# Editing a minibinder against an ASCH domain-containing protein

The target was an ASCH domain-containing protein from leotiomyceta.

Target sequence: MILAMNDPYMQQIIDGSKTYEFRKYNMVGIERIWFYRTAPHSGITHICPVSPAATRNPGDDPLPEDGLGNKDYNDKHPDYDGYDYAYRINAVYEINTEGGKGITWPMMRDEHGMKTAPRGRVTVPQSMLTQYRLEKQRKVL

Starting binder sequence: QPPTLADLERMLREAEFREEYYRRLQREAAAAGQDGLGYYYQAEYEDQHALHLKVRIRLLKEQ

Modelled complex:
Amino acid sequence: MILAMNDPYMQQIIDGSKTYEFRKYNMVGIERIWFYRTAPHSGITHICPVSPAATRNPGDDPLPEDGLGNKDYNDKHPDYDGYDYAYRINAVYEINTEGGKGITWPMMRDEHGMKTAPRGRVTVPQSMLTQYRLEKQRKVL
Amino acid sequence: QPPTLADLERMLREAEFREEYYRRLQREAAAAGQDGLGYYYQAEYEDQHALHLKVRIRLLKEQ
């Protein structure tokens, strides 16, 4: 799954201070998020393996409180109303490209047939899955 | 230059405005029998952006 991520929140993922991604919907069966880092980067820069969504129903365990927003999510802070699905970010891989800029928007458009820059939930094109194997990327966290 | 608190609050208002704008376009598309999925995803993006800004504003005010 491709998801857009603004800075500084993408940098917080890279630094390890943001350990969960919060969503109002369950992305059933996803194993990895390909983060499209918004302008000025304008490209997919990182792939992150994730766990299946944690939830906050009665009897569910709270998230570890050591990540940004985790305590507020556990406490049902109003800012997190409806954000019931928490995906643990298990690792951070930086995409290796010759220019060092990840899979840029022009590459996504011209080499992988994408019509618009990702803003919503986007399935990773098969050509990208084939070309950018996780084991070939640099593990940064 | 890092954004000031005033910058973040402005960005939050802009994100909330864009979310409502796209939800309106989604409703108008539905009323016209048209596909509104792109507008739905744009509104999701803005809602997520607003969450991040709210958290950042709170953390800044606590410092």
């Amino acid at each position: 799954m491709i998801l857009a991520m603004n800075d500084p929140y993408m940098q917080q993922i890279i630094d390890g201070s943001k350990t969960y991604e919060f969503r109002k919907y369950n992305m059933v069966g996803i194993e990895r998020i390909w983060f499209y880092r918004t302008a000025p980067h304008s490209g997919i820069t990182h792939i992150c393996p994730v766990s299946p969504a944690a939830t906050r129903n009665p009897g569910d365990d709270p998230l570890p409180e050591d990540g940004l927003g985790n305590k507020d999510y556990n406490d049902k802070h109003p800012d997190y109303d409806g954000y019931d699905y928490a995906y643990r970010i298990n690792a951070v891989y930086e995409i290796n490209t010759e220019g060092g800029k990840g899979i840029t928007w022009p590459m996504m458009r011209d080499e992988h047939g994408m019509k618009t820059a990702p803003r919503g939930r986007v399935t990773v094109p098969q050509s990208m899955l084939t070309q950018y194997r996780l084991e070939k990327q640099r593990k940064v966290l | 230059q890092p954004p000031t608190l005033a910058d973040l609050e402005r960005m939050l208002r802009e994100a909330e405005f864009r979310e409502e704008y796209y939800r309106r376009l989604q409703r108008e598309a539905a009323a016209a029998g048209q596909d509104g999925l792109g507008y739905y995803y744009q509104a999701e993006y803005e809602d997520q952006h607003a969450l991040h800004l709210k958290v950042r504003i709170r953390l800044l005010k606590e410092q």

Every structure and every effect on binding described here came from computation rather than experiment.

## Round 1: H52A

H52A shortened His52, which sat on the binder's second helix against target Met5 and Tyr9. Predicted binding strength was lower than for the starting design, which remained the reference (the best design so far). The variant could not be placed reliably on the target, but alanine may have been too short to reach Tyr9.

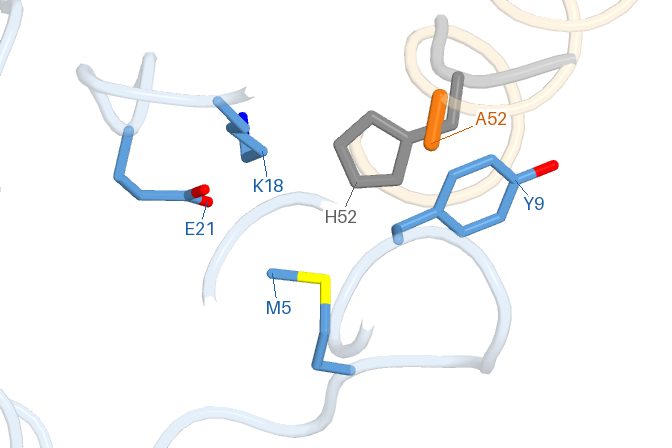
H52A beside target Met5, Tyr9, Lys18 and Glu21, with the old side chain gray, the new one orange and target residues blue. Dashes in these pictures mark polar contacts in a single prediction; only those that persist from model to model count as bonds in the text.

## Round 2: H49E

H49E replaced a second-helix histidine that only grazed target Asn6 and Tyr9. Put simply, the binder was predicted to stick more tightly, and this variant became the reference. Glu49 hydrogen-bonded to Asn6, probably because a carboxylate readily accepts a bond from an amide. Elsewhere, binder Arg56 gained a hydrogen bond to target Tyr9, while His52 lost its packing against target Met5.

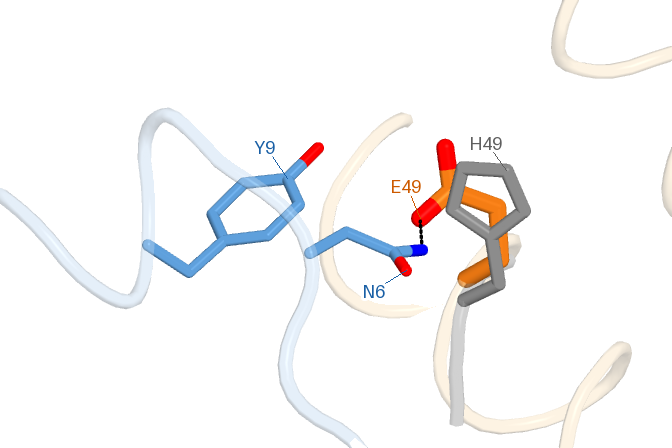
H49E with target Asn6 and Tyr9.

## Round 3: Q48A and R56Q

Q48A removed a glutamine that hydrogen-bonded to the backbone of target Phe22 and lay against Arg23 and Tyr83. R56Q replaced an arginine that rested on target Pro8 and Tyr9 and hydrogen-bonded to the latter. Adding the pair was expected to tighten binding, and both edits were carried forward.

Ala48 still touched Arg23, and its backbone bonded to Tyr83. Gln56 kept the Pro8 and Tyr9 packing and bonded to target Gln12, while binder Glu49 gained packing and a hydrogen bond with Tyr9. A smaller residue at 48 may have let the helix settle better, but neither edit could be credited alone.

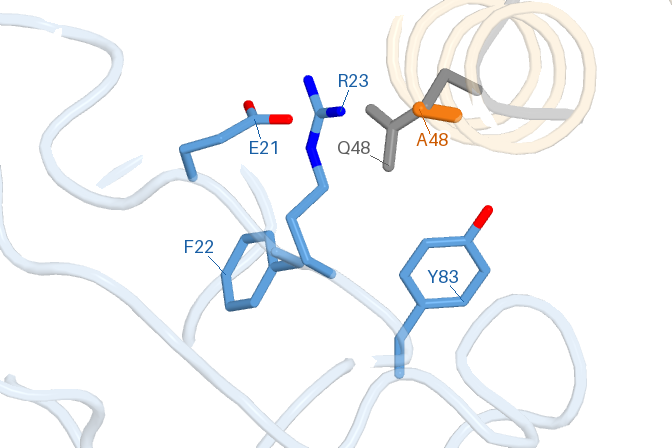
Q48A with target Glu21, Phe22, Arg23 and Tyr83.

## Round 4: L53V and Q56L

L53V trimmed a leucine lying on target Tyr9, and Q56L replaced the glutamine that touched target Pro8 and Tyr9 and bonded to Gln12. The mutant's computed binding was greatly diminished, and the pair was dropped. Val53 hardly reached Tyr9, and Leu56 kept the packing without the hydrogen bond. Either loss could have mattered, and a new salt bridge from binder Glu46 to target Arg119 apparently did not compensate.

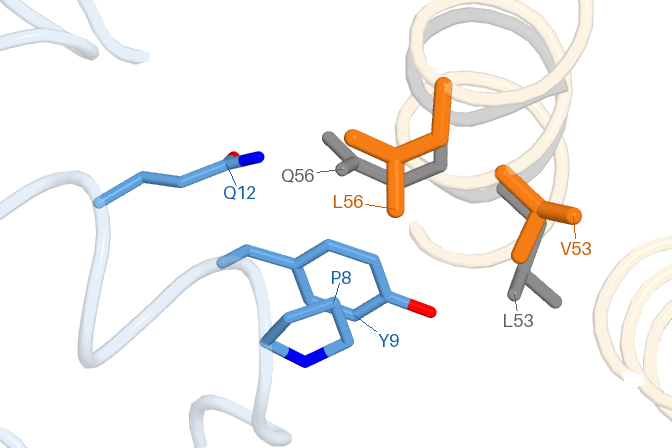
L53V and Q56L with target Pro8, Tyr9 and Gln12.

## Round 5: E44P

E44P replaced a second-helix glutamate that leaned on target Tyr25 and formed a salt bridge with Arg121. With it in place, the modelled binder engaged the target far worse than the reference did. Pro44 still touched Tyr25, but the salt bridge disappeared, as did hydrogen bonds from nearby binder residues to target Tyr83 and Tyr9. Proline lacks a backbone amide hydrogen, so it probably disturbed the helix as well as removing the charge.

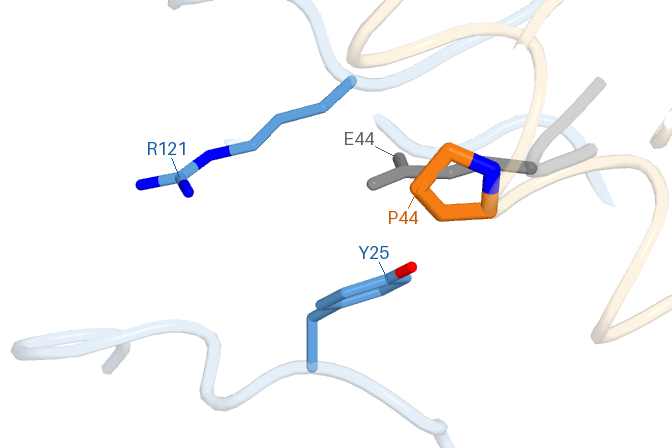
E44P with target Tyr25 and Arg121.

## Round 6: H52N

H52N changed binder His52, which in this reference touched target Met5 and Tyr9 and hydrogen-bonded to Glu21. Predicted binding remained comparable, and the reference stood. Asn52 kept only the Tyr9 packing. Together with the alanine result, this suggested that reaching Tyr9 mattered more than the histidine's other contacts.

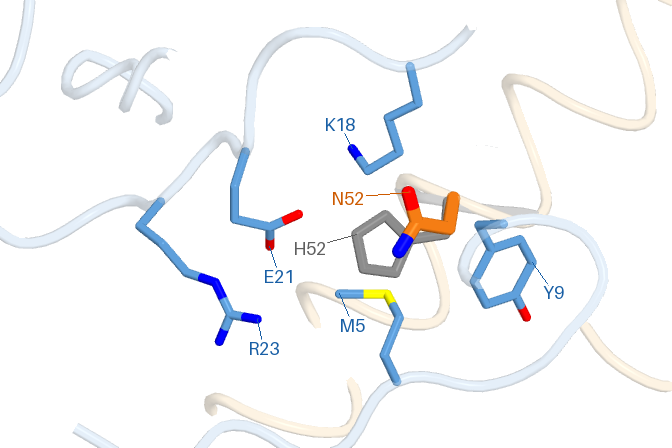
H52N with target Met5, Tyr9, Lys18, Glu21 and Arg23.

## Round 7: Y45L

Y45L removed an aromatic ring that lay against target Ala4 and Arg119. The variant's computed binding strength was lower than the reference's. Leu45 touched target Arg119 and Gly120 but no longer Ala4, and binder Glu44 lost its salt bridge with target Arg121. The longer, flat tyrosine probably spanned this surface better and helped position its neighbour.

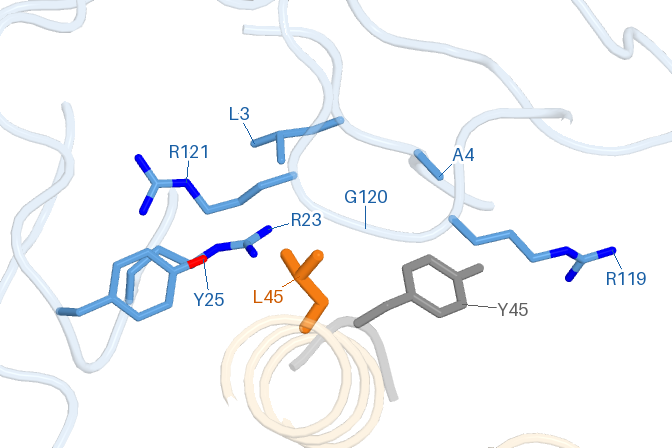
Y45L with nearby target residues, including Ala4, Arg119, Gly120 and Arg121.

## Round 8: Y41V and L53R

Y41V shrank a tyrosine resting on target Arg121, and L53R put a charge where leucine met target Tyr9. In short, the binder was predicted to stick far less tightly, and neither edit was kept. No dependable bound structure emerged, so contacts could not explain the drop or assign it to either edit.

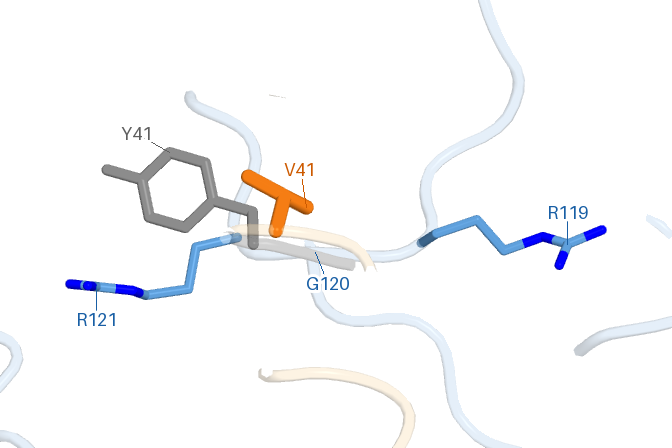
Y41V, laid onto the earlier design's pose, with target Arg119, Gly120 and Arg121.

## Round 9: Q42A

Q42A cut back a glutamine that only brushed target Arg119. Adding it was expected to make little difference to binding, and the reference was unchanged. Ala42 had no consistent contact with the target, so the glutamine had probably contributed little.

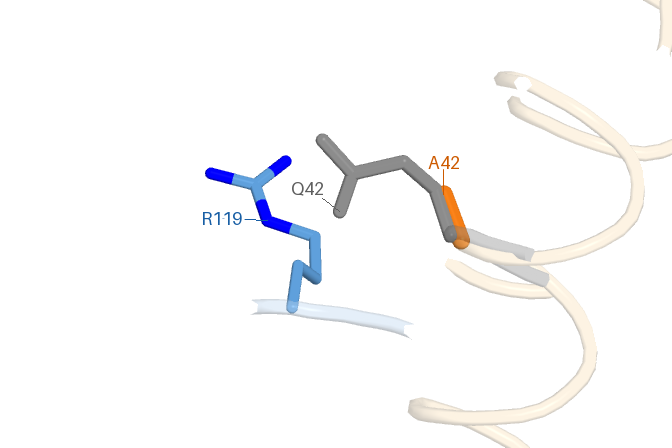
Q42A with target Arg119.

## Round 10: E49S

E49S replaced the glutamate that hydrogen-bonded to target Asn6 and Tyr9 and also lay against Tyr9. The mutant's predicted binding was sharply diminished, so Glu49 stayed. Its position on the target was uncertain, but serine was plausibly too short to bridge Asn6 and Tyr9.

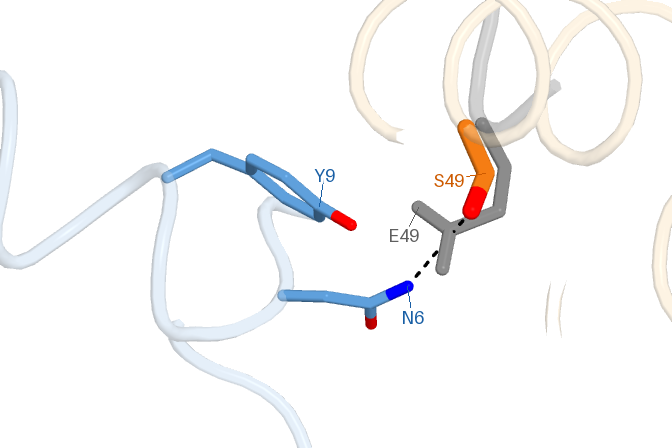
E49S with target Asn6 and Tyr9.

## Round 11: K54H and L59K

Toward the end of the second helix, K54H replaced a lysine lying against target Asp79, and L59K a leucine touching target Leu68. With both in place, the target was predicted to be engaged far worse than by the reference. The modelling gave no trustworthy complex. Less positive charge beside Asp79, or a new charge beside the hydrophobic Leu68, could have been responsible.

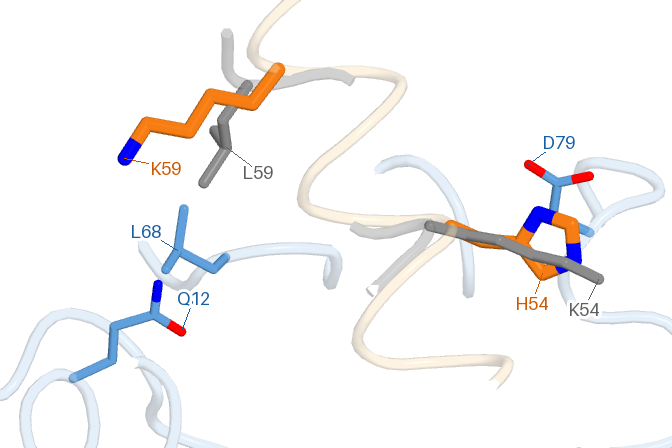
K54H and L59K with target Gln12, Leu68 and Asp79.

## Round 12: Q42R

Q42R put a positive charge in place of the glutamine at the fringe of target Arg119. Computed binding remained comparable, and the edit was not adopted. Arg42 also merely skimmed Arg119. With alanine and arginine both tolerated, this position seemed too peripheral for size or charge to matter much.

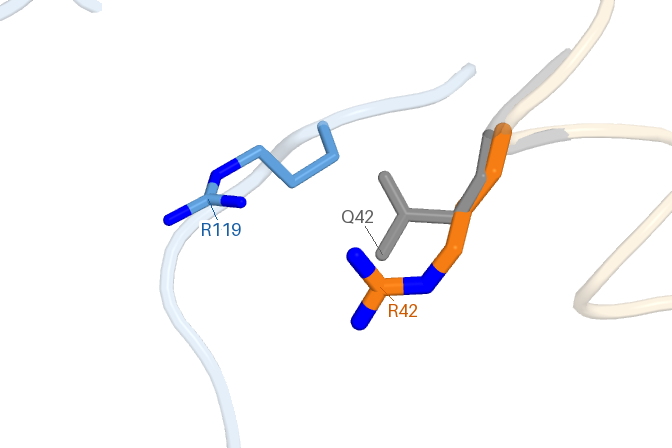
Q42R with target Arg119.

## Round 13: M11W and R58I

M11W enlarged a first-helix methionine that grazed target Asn6. R58I removed an arginine that formed salt bridges with target Asp72 and Asp79 and met His77 through packing and a hydrogen bond. Predicted binding strength was lower than for the reference. Trp11 found no lasting contact, and Ile58 scarcely reached the arginine's partners. Lost charge pairing at this acidic patch was the likelier cause, although the edits were not tested separately.

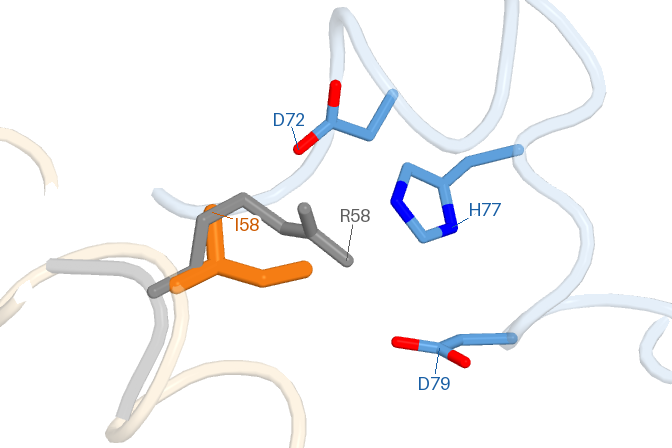
R58I with target Asp72, His77 and Asp79.

## Round 14: E49F

E49F swapped the glutamate bonded to target Asn6 and Tyr9 for a nonpolar ring. Put simply, the modelled binder stuck much less tightly, and the edit was discarded. Phe49 lay against the same residues without hydrogen-bonding to them, and binder Gln56 and Arg58 lost their bonds to target Gln12 and His77, respectively. Taken with histidine and serine, this suggested that the site needed glutamate's combination of reach and hydrogen-bond acceptors.

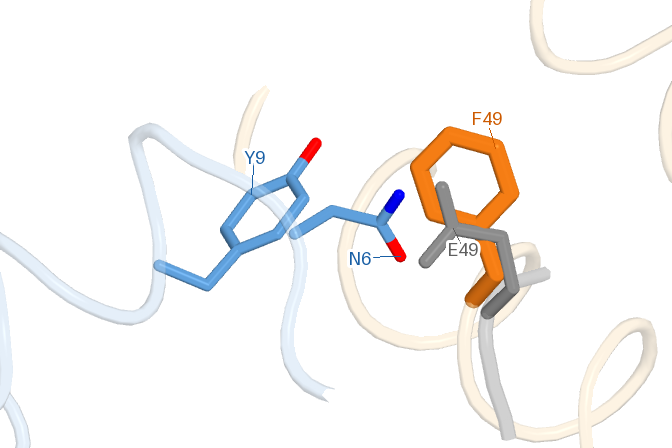
E49F with target Asn6 and Tyr9.

## Round 15: Y40M

Y40M replaced a second-helix tyrosine in marginal contact with target Arg121. Adding it was expected to make binding tighter, and the variant became the reference. Met40 was just as marginal, so its own contacts did not explain the gain. The effect may have been indirect: binder Tyr41 gained packing on target Gly120 and binder Tyr45 a hydrogen bond to target Asn6, although Ala48 lost its backbone bond to target Tyr83.

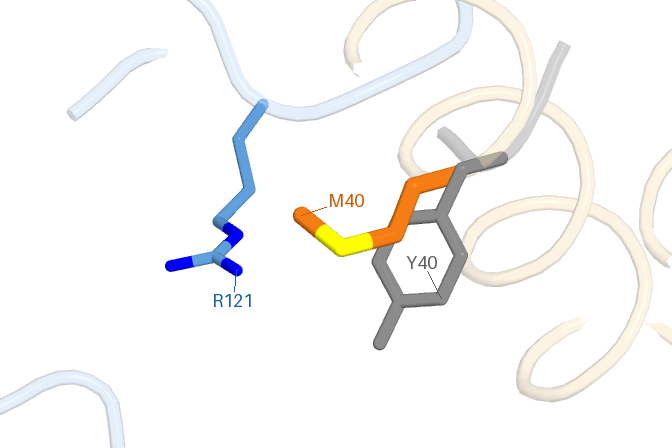
Y40M with target Arg121.

## Round 16: A48N

A48N put an amide where binder Ala48 touched target Arg23. The mutant's computed binding was greatly diminished, and alanine was retained. Asn48 kept the Arg23 contact and hydrogen-bonded to target Glu21, the Phe22 backbone and, through its own backbone, Tyr83. However, binder Glu49 lost its packing and hydrogen bond with target Tyr9. The new bonds may not have repaid that loss and the cost of stripping water from the amide.

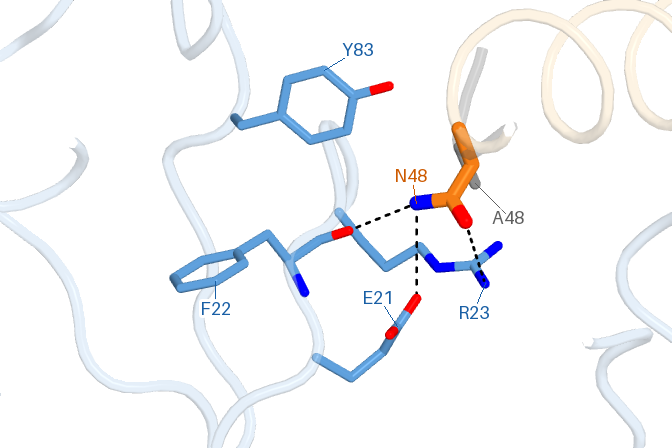
A48N with target Glu21, Phe22, Arg23 and Tyr83.

## Final design: Y40M, Q48A, H49E and R56Q

The best design carried these four edits and was predicted to bind far better than the starting binder, with a confidently modelled interface.

Final sequence: QPPTLADLERMLREAEFREEYYRRLQREAAAAGQDGLGYMYQAEYEDAEALHLKVQIRLLKEQ

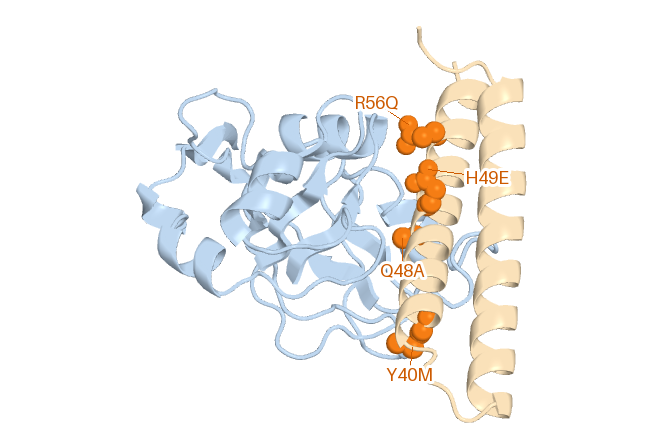
The final complex, with the target pale blue, the binder pale orange and side chains that differ from the start as orange spheres.

## What the predictions favored

The binder's second helix carried the interface. At its centre, the predictions favored glutamate at 49 for target Asn6 and Tyr9, a small alanine at 48, and histidine or asparagine at 52. At one end, they favored Glu44 paired with target Arg121, Tyr45 spanning target Ala4 and Arg119, and methionine over tyrosine at 40. Position 42 was permissive.

Evidence for other binder positions came only from paired edits. It pointed to Tyr41 on target Arg121, Leu53 on Tyr9, Gln56 bonded to Gln12, Leu59 on Leu68, and positive Lys54 and Arg58 at the acidic patch around Asp79. Binder Asp47, paired with target Lys24, and Leu51, against target Phe22, Tyr80 and Tyr83, were well engaged but never varied.

The predictions argued against proline at 44, leucine at 45, alanine at 52, and serine or phenylalanine at 49. They also disfavored asparagine at 48, despite the hydrogen bonds it added.